The target was 2-amino-4-hydroxy-6-hydroxymethyldihydropteridine pyrophosphokinase, a folate biosynthesis enzyme, from a Saprospiraceae bacterium.

Target sequence: MAIRKLFIGIGSNLGDRLHYLTSAKSQIELKFNAVPMCSSIYESEPWGFKEQEPFLNQVISVETELNPLKIWDLLFDIEKNLGRLRVLKFGPRTIDLDIILLGTMYFKNHSLTIPHPQMQRRRFVLEPLAELDCEIIHPLFSTSIKQLLIDCEDAGQITKYHHYEKQS

Starting design, a 113-residue nanobody (VHH): DVQLQASGGGSVQAGGSLRLSCVASQNISSFPMMGWYRQVPGSQRERVALITDGIAYYAGSVEGRFTISRDNAKNSIYLQMNNLKPEDSAVYYCRALEYDFYWGQGTQVTVSS

Folding the sequences together gives this model.
Amino acid sequence: MAIRKLFIGIGSNLGDRLHYLTSAKSQIELKFNAVPMCSSIYESEPWGFKEQEPFLNQVISVETELNPLKIWDLLFDIEKNLGRLRVLKFGPRTIDLDIILLGTMYFKNHSLTIPHPQMQRRRFVLEPLAELDCEIIHPLFSTSIKQLLIDCEDAGQITKYHHYEKQS
Amino acid sequence: DVQLQASGGGSVQAGGSLRLSCVASQNISSFPMMGWYRQVPGSQRERVALITDGIAYYAGSVEGRFTISRDNAKNSIYLQMNNLKPEDSAVYYCRALEYDFYWGQGTQVTVSS
Repeated sequence: MAIRKLFIGIGSNLGDRLHYLTSAKSQIELKFNAVPMCSSIYESEPWGFKEQEPFLNQVISVETELNPLKIWDLLFDIEKNLGRLRVLKFGPRTIDLDIILLGTMYFKNHSLTIPHPQMQRRRFVLEPLAELDCEIIHPLFSTSIKQLLIDCEDAGQITKYHHYEKQS
Repeated sequence: DVQLQASGGGSVQAGGSLRLSCVASQNISSFPMMGWYRQVPGSQRERVALITDGIAYYAGSVEGRFTISRDNAKNSIYLQMNNLKPEDSAVYYCRALEYDFYWGQGTQVTVSS
């Protein structure tokens, strides 16, 4: 089986957001039996209801031989175990785990599309992804992540989140 | 930053035992994950054992022979390695997740046949 680099988007804007991100990362290392590479954590304004807390978002990567459906099942199990809550469409979420990219693969069925079909429109995906590898070529758009970020029309504000600076 | 200091490595004959220790520079009671990896030259680091949410998980090759434990009062985790085999020879690394991931310095374990 071919080893491919999987990029996972993780996000939270309900409850202890940082706790949910870190718990998701530990579960990913455990269940994928792999050592993740992680972007900075970014804070962004929420989509949909503006009354909710800002999102914390991060992209992580692991190497894996798993097929897309197995990956999807594992991410779903992690979300379920962490008590995923989605009250409203586009509303607050304890944890979201999304498949962004799996190597250079294009995969689509009724439930799952890889690369993520909205990634090119989401600065909170593109910024952290570019931090990990801005030279990846998107298999459908045939352009780099760097160029997708330049072309991104998402005007939302996004900043790096620095949880350590208040502890030292 | 979290500093992790591993110790307890050494040389032992097959069938012997060793106990590795890893001491963290800060309180570990809130760390979501800690564990041990190992590496032989020319290979990637491989998982040996993890503690996540109080539950221990082991690589199949060490299950039943190794025991990971966590002592929050001493800011430490341990790896008790029994019935050691030559294929257990490696540099062993402590691993932790606080908010970011950290590695400790390696400690060499050498098992002679």

The site centred on a target helix bearing Leu18, Thr22, Ser23, Lys25, Ser26, Glu29 and Leu30. It extended to the loop residues Asn33, Val35, Pro36, Cys38 and His163. The nanobody met this surface with its three complementarity-determining regions (CDRs) and with framework residues Tyr37, Arg47 and Trp103. Residues are numbered sequentially along each chain, without an antibody numbering scheme. All structures and binding outcomes described here were computed, and none was measured.

## Mutant 1: Y57D

Predicted affinity following Y57D turned out lower than that of the starting design. The binder's Tyr57, in CDR2, lay against target Leu30, and aspartate still reached that residue. However, the binder's Arg47 lost its hydrogen bond to the Leu30 backbone and its side-chain packing with Leu30 and Asn33. A short, charged side chain was probably a poor partner for leucine, and it may also have drawn Arg47 away. The mutation was not kept.

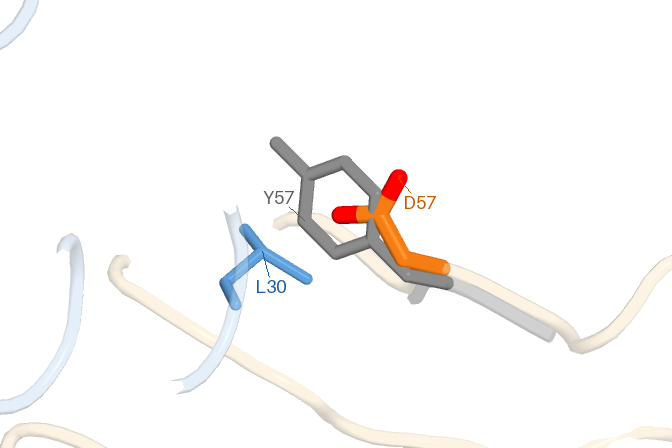
Y57D is shown near target Leu30, with the old side chain in gray, the new one in orange and target residues in blue. Throughout, dashed lines are the polar contacts of just the one model drawn; the discussion ignores those that don't recur across predictions.

## Mutant 2: R95K

The R95K mutant was predicted to bind far less strongly than the starting design. The binder's Arg95, in CDR3, had formed a salt bridge with target Glu29. With lysine there, the complex could not be modelled reliably. Lysine keeps the charge but lacks arginine's flat group of hydrogen-bond donors, which suggested that positive charge alone was not enough. Arg95 was retained.

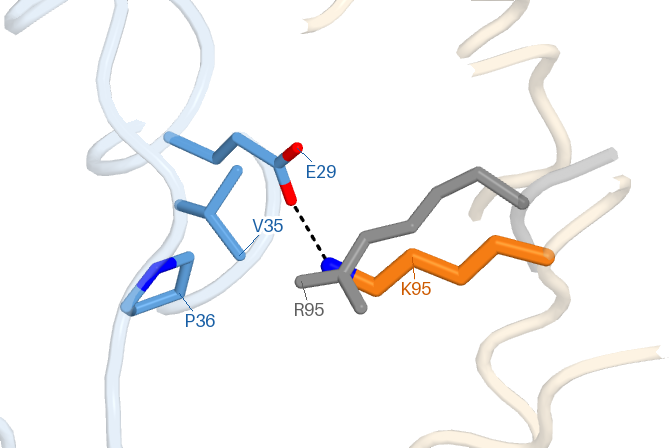
R95K is shown with target Glu29, Val35 and Pro36.

## Mutant 3: D53T

D53T was evaluated next, and this binder was expected to bind much more weakly than the starting design. The binder's Asp53, in CDR2, had only grazed target Gln27, yet the threonine mutant had no dependable binding arrangement. So marginal a contact did not explain the result. Threonine branches close to the backbone and may have disturbed the shape of the loop. The mutation was dropped.

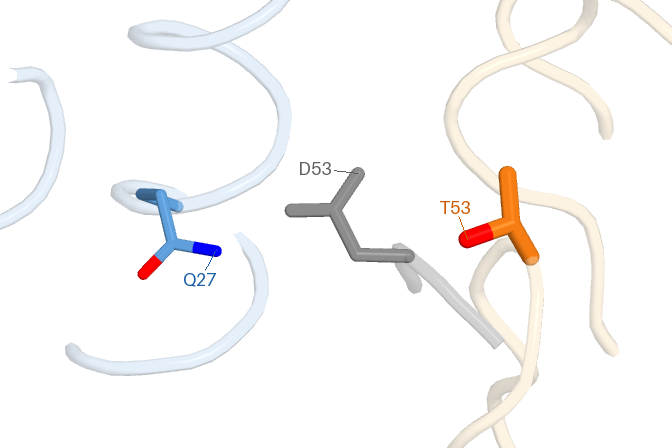
D53T is shown beside target Gln27.

## Mutant 4: P32R

According to the model, P32R likely enhanced binding. The binder's Pro32, in CDR1, had made only faint contact with target Thr22 and Ser26. Arginine lay against Thr22 and Ser23 and formed hydrogen bonds with His19 and Ser23. The binder's Asp100 also gained a hydrogen bond to target His163.

Closer contact with the helix, or release of proline's backbone constraint, could have accounted for the gain. This mutant became the best design so far.

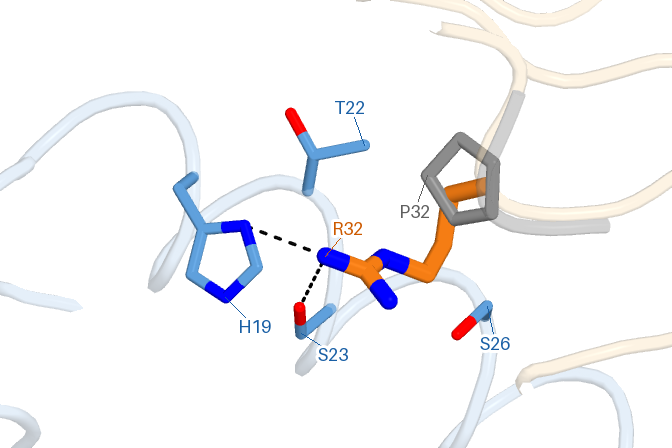
P32R is shown with target His19, Thr22, Ser23 and Ser26.

## Mutant 5: R32K, L97R and F101M

With R32K, L97R and F101M together, the complex was predicted to form far less readily than with the best design so far. Besides Arg32, these mutations replaced two hydrophobic CDR3 residues. Leu97 had rested on target Thr22, Lys25 and Ser26, and Phe101 on Lys25, Pro36 and Cys38.

No reliable placement was found for the mutant. Arginine at 97 may have been repelled by target Lys25, but the three effects could not be separated. None of the mutations was kept.

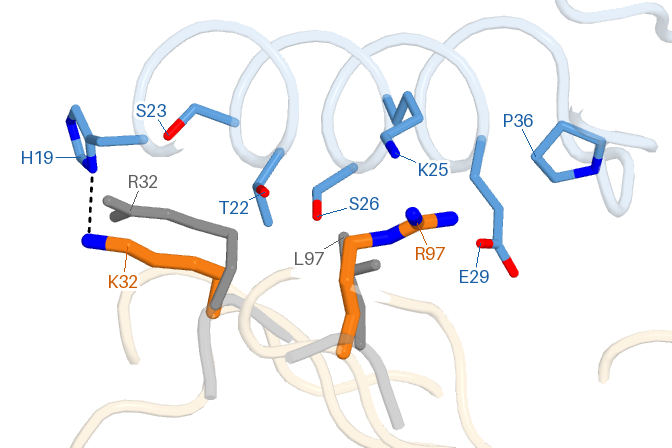
R32K and L97R are shown with target residues including His19, Thr22, Ser23, Lys25 and Ser26.

## Mutant 6: F101L

Computed affinity after F101L was far lower than that of the best design so far. Whereas the binder's Phe101 had covered target Lys25, Pro36 and Cys38, leucine only brushed Cys38, and the nanobody shifted on the target. Its Arg32 lost the hydrogen bond to His19 and the packing with Thr22 and Ser23.

In the new position, binder Tyr37 lay against target Glu29 and Arg47 formed a salt bridge with it, but these gains did not compensate. The broad phenyl ring appeared to fill this patch in a way that leucine could not. Phe101 was retained.

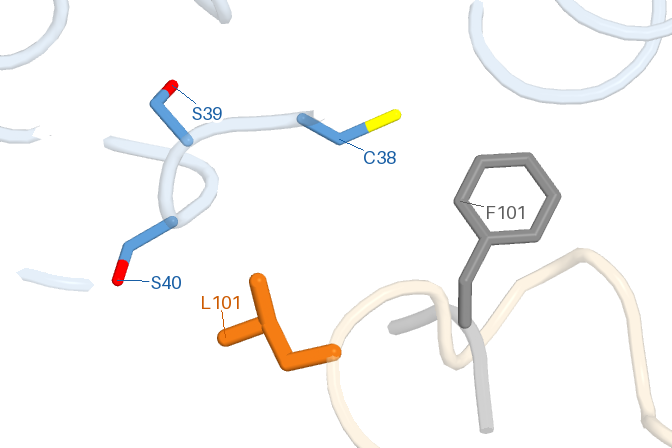
F101L is shown near target Cys38, Ser39 and Ser40, with the old binder laid onto the new pose.

## Mutant 7: Y57F

When Y57F was assessed, the mutant was predicted to bind less strongly than the best design so far. Phenylalanine preserved the contact that the binder's Tyr57 had made with target Leu30, so the contacts did not explain the decline. Taken with Y57D, the result suggested that both the ring and the hydroxyl of tyrosine were useful. Tyr57 stayed.

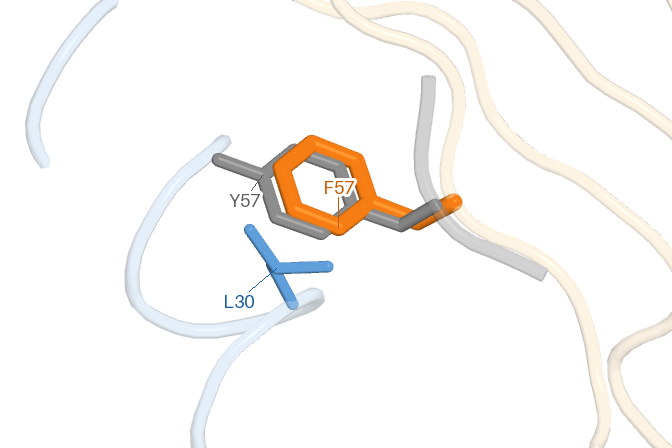
Y57F is shown beside target Leu30.

## Mutant 8: R32V, T52L and E98D

R32V, T52L and E98D were evaluated together, and this binder was expected to bind about as strongly as the best design so far. Valine at 32 kept contact with target Thr22 but gave up arginine's interactions with His19 and Ser23. In CDR2, Thr52 had only skimmed target Ser26, Gln27 and Leu30, whereas leucine sat firmly against Ser26 and Leu30. In CDR3, shortening Glu98 to aspartate left a faint contact with target Thr22 and removed one with Tyr164.

Elsewhere, binder Arg95 gained packing with target Glu29, and Leu97 lost it with Lys25. Gains and losses may have cancelled, and the combination was not adopted.

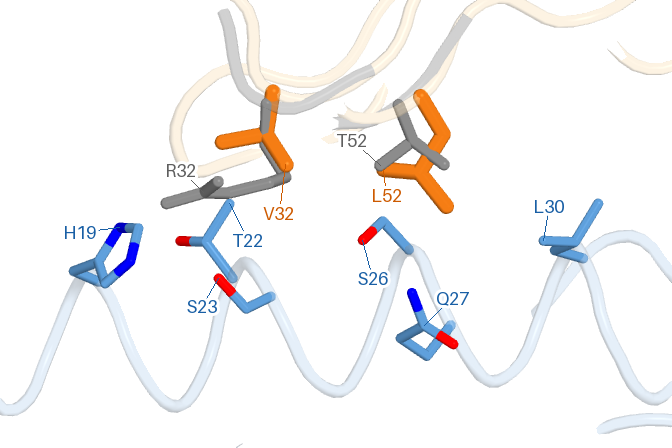
R32V and T52L are shown with target His19, Thr22, Ser23, Ser26, Gln27 and Leu30.

## Mutant 9: L97F

The model indicated that L97F likely diminished binding, and by a large margin. The binder's Leu97 had fitted against target Thr22, Lys25 and Ser26, but the phenylalanine mutant could not be positioned with any certainty. Both residues are hydrophobic, so the larger, rigid ring was probably too bulky for this part of the helix. Leu97 was retained.

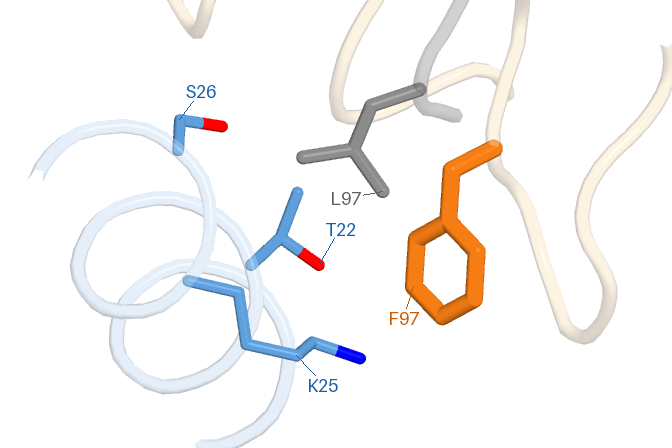
L97F is shown with target Thr22, Lys25 and Ser26.

## Mutant 10: Y57W, R95T and Y102W

A binder carrying Y57W, R95T and Y102W was predicted to form its complex much less readily than the best design so far. Tyr57 had contacted target Leu30, Arg95 had paired with Glu29, and Tyr102 in CDR3 had formed a hydrogen bond with Tyr164.

The mutant yielded no trustworthy complex. Threonine was probably too short to reach Glu29, and both tryptophans added bulk while removing a hydroxyl. No single mutation could be blamed, and all three were discarded.

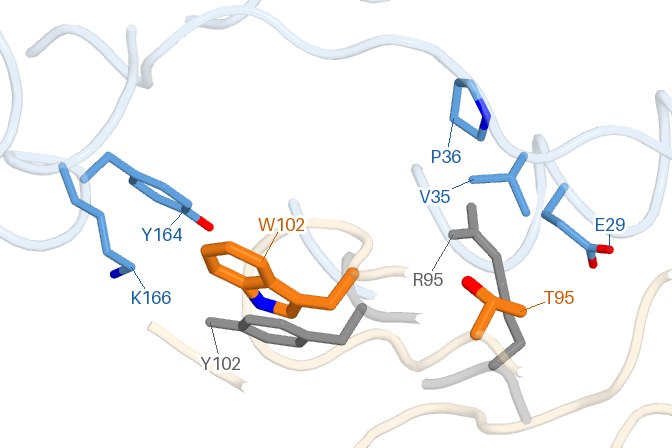
R95T and Y102W are shown with target Glu29, Val35, Pro36, Tyr164 and Lys166.

## Mutant 11: Y57F, R95W and Y99S

Modelled affinity following Y57F, R95W and Y99S turned out lower than that of the best design so far. Phenylalanine at 57 no longer held a steady contact with the target. Tryptophan at 95 traded the salt bridge for packing with target Glu29 and Val35. In CDR3, serine at 99 lost tyrosine's packing with Leu18 and His163, although it formed a hydrogen bond with His163 and kept the backbone hydrogen bond to Lys25.

The binder's Met33 gained contact with target Leu30, and Tyr37 gained hydrogen bonds to the backbones of Asn33 and Ala34. Against this, Arg47 lost packing with Leu30, Leu97 lost it with Lys25, and Tyr102 lost its hydrogen bond to Tyr164. Y57F had been unfavorable alone, so the effects of the other two mutations remained uncertain. The set was not kept.

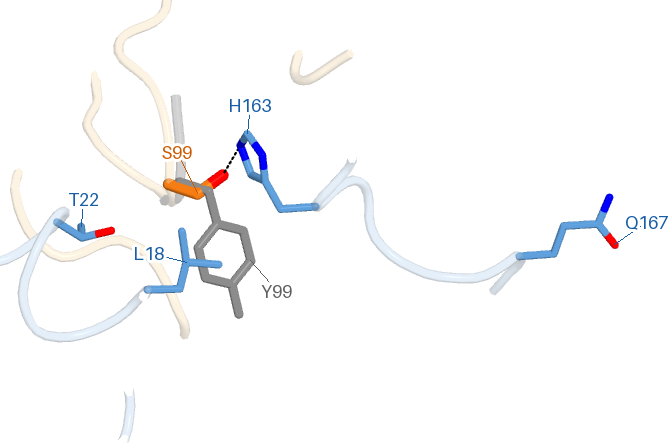
Y99S is shown with target Leu18, Thr22, His163 and Gln167.

## Mutant 12: R32V

Assessed alone, R32V gave a mutant predicted to bind more strongly than the best design so far. Valine lost the hydrogen bonds that the binder's Arg32 had made with target His19 and Ser23, along with the packing on Ser23, but stayed against Thr22. Binder Arg95 also added packing to its salt bridge with Glu29.

Arginine's hydrogen bonds were therefore dispensable. Contact with Thr22 seemed to matter more, and a compact side chain could supply it with less loss of flexibility. The result also implied that T52L and E98D, taken together, had offset this benefit in mutant 8. The Val32 mutant became the best design so far.

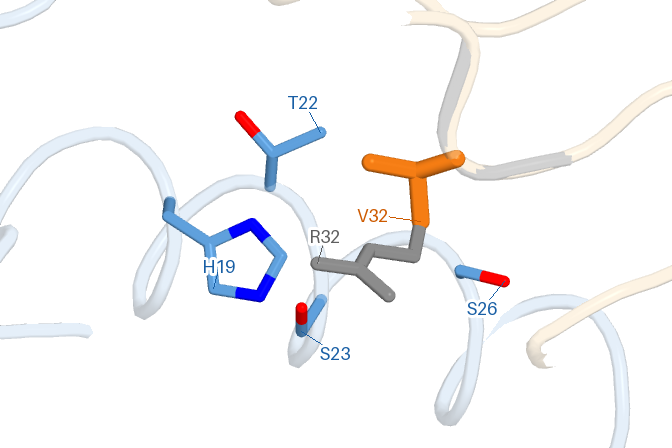
R32V is shown with target His19, Thr22, Ser23 and Ser26.

## Mutant 13: D53W, L97R and F101Y

D53W, L97R and F101Y were evaluated as a set, and this binder was expected to bind far more weakly than the best design so far. No convincing complex was obtained. Tryptophan introduced a large ring where Asp53 had scarcely met target Gln27. Arginine again put a positive charge near Lys25, and tyrosine added a hydroxyl to the ring that had covered Lys25, Pro36 and Cys38. Any of these could have contributed, and none was carried forward.

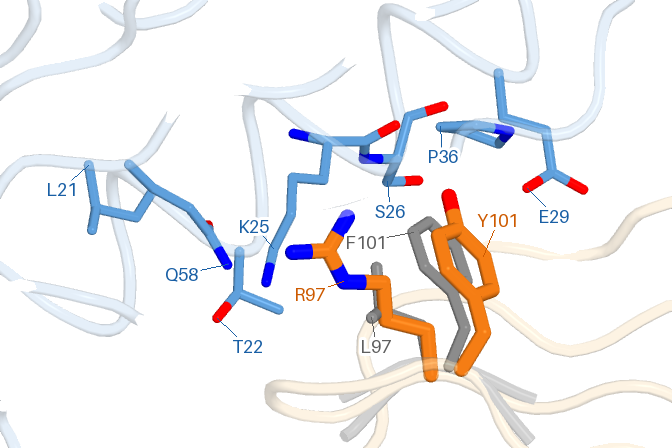
L97R and F101Y are shown near target Thr22, Lys25, Ser26 and Pro36, with the mutant laid onto the earlier design's pose.

## Mutant 14: L50Y, R95N and L97Y

From the model's output, L50Y, R95N and L97Y together likely caused a large loss of binding relative to the best design so far. The binder's Leu50, in CDR2, had lain against target Leu30, Arg95 against Glu29, and Leu97 against Thr22, Lys25 and Ser26.

The mutant's position on the target was unresolved. The tyrosines may have crowded the helix, as suspected for L97F, while asparagine could not form the salt bridge. The individual effects were unknown, and the set was rejected.

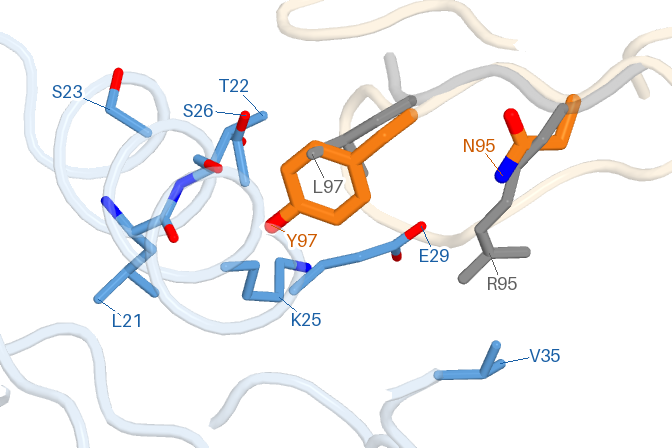
L97Y and R95N are shown near target Thr22, Lys25, Ser26, Glu29 and Val35, with the mutant laid onto the earlier design's pose.

## Mutant 15: L50K

After L50K, the complex was predicted to form far less readily than with the best design so far. The binder's Leu50 had made a hydrophobic contact with target Leu30, and the lysine mutant had no well-defined bound position. Although target Glu29 was nearby, burying a charge against leucine probably cost more than any attraction could repay. Leu50 was retained.

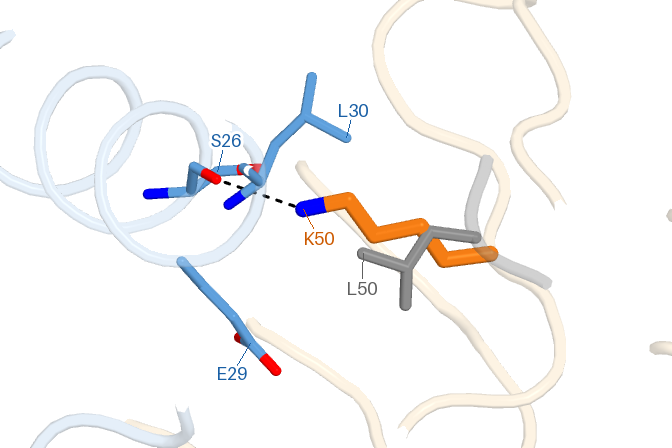
L50K is shown with target Ser26, Glu29 and Leu30.

## Mutant 16: V32T, D53N and R95H

Predicted affinity following V32T, D53N and R95H turned out higher than that of the best design so far. Threonine, similar in shape to valine, preserved the contact with target Thr22. Asparagine at 53 had no steady target contact, where aspartate had grazed Gln27. Histidine at 95 replaced the salt bridge with a hydrogen bond to Glu29 and lay against both Glu29 and Val35.

The binder's Leu50 gained contact with target Glu29 and Phe101 with Val35, while Thr52 lost a hydrogen bond to Ser26. Histidine's flat, polar ring may have allowed a closer fit, but no mutant isolated its contribution. All three mutations were carried forward.

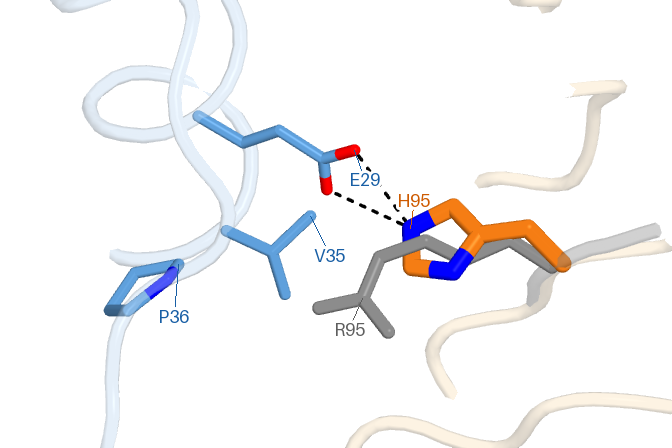
R95H is shown with target Glu29, Val35 and Pro36.

## The final design

Mutant 16 was the best design overall. It differed from the start by P32T, D53N and R95H, was predicted to bind far more strongly, and had a confidently modelled interface.

Final sequence: DVQLQASGGGSVQAGGSLRLSCVASQNISSFTMMGWYRQVPGSQRERVALITNGIAYYAGSVEGRFTISRDNAKNSIYLQMNNLKPEDSAVYYCHALEYDFYWGQGTQVTVSS

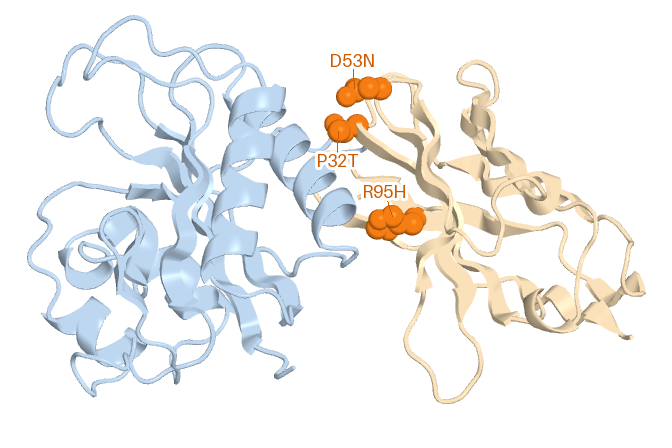
The whole final complex is shown with the target in pale blue, the binder in pale orange and the side chains that differ from the start as orange spheres.

## What the target wanted from a binder

The predictions favored closely fitted hydrophobic side chains along the target helix. Binder Leu97 lay against Thr22, Lys25 and Ser26, Phe101 covered Lys25, Val35, Pro36 and Cys38, and Leu50 and Tyr57 met Leu30. Position 32 did best with a compact residue against Thr22: valine, or threonine in the final combination.

At target Glu29, the predictions favored a flat hydrogen-bond donor at binder position 95, either arginine or, alongside V32T and D53N, histidine. Binder Met33, Tyr37, Arg47 and Trp103 completed the interface but were never varied. Tyr99, against target Leu18 and His163, was changed only in combination.

The predictions disfavored lysine at 50 or 95, aspartate or phenylalanine at 57, threonine at 53 and leucine at 101. Every mutant with an aromatic residue or arginine at 97 also fared far worse. Overall, shape and fit appeared to count for more than added charge or bulk, and even conservative substitutions could be costly.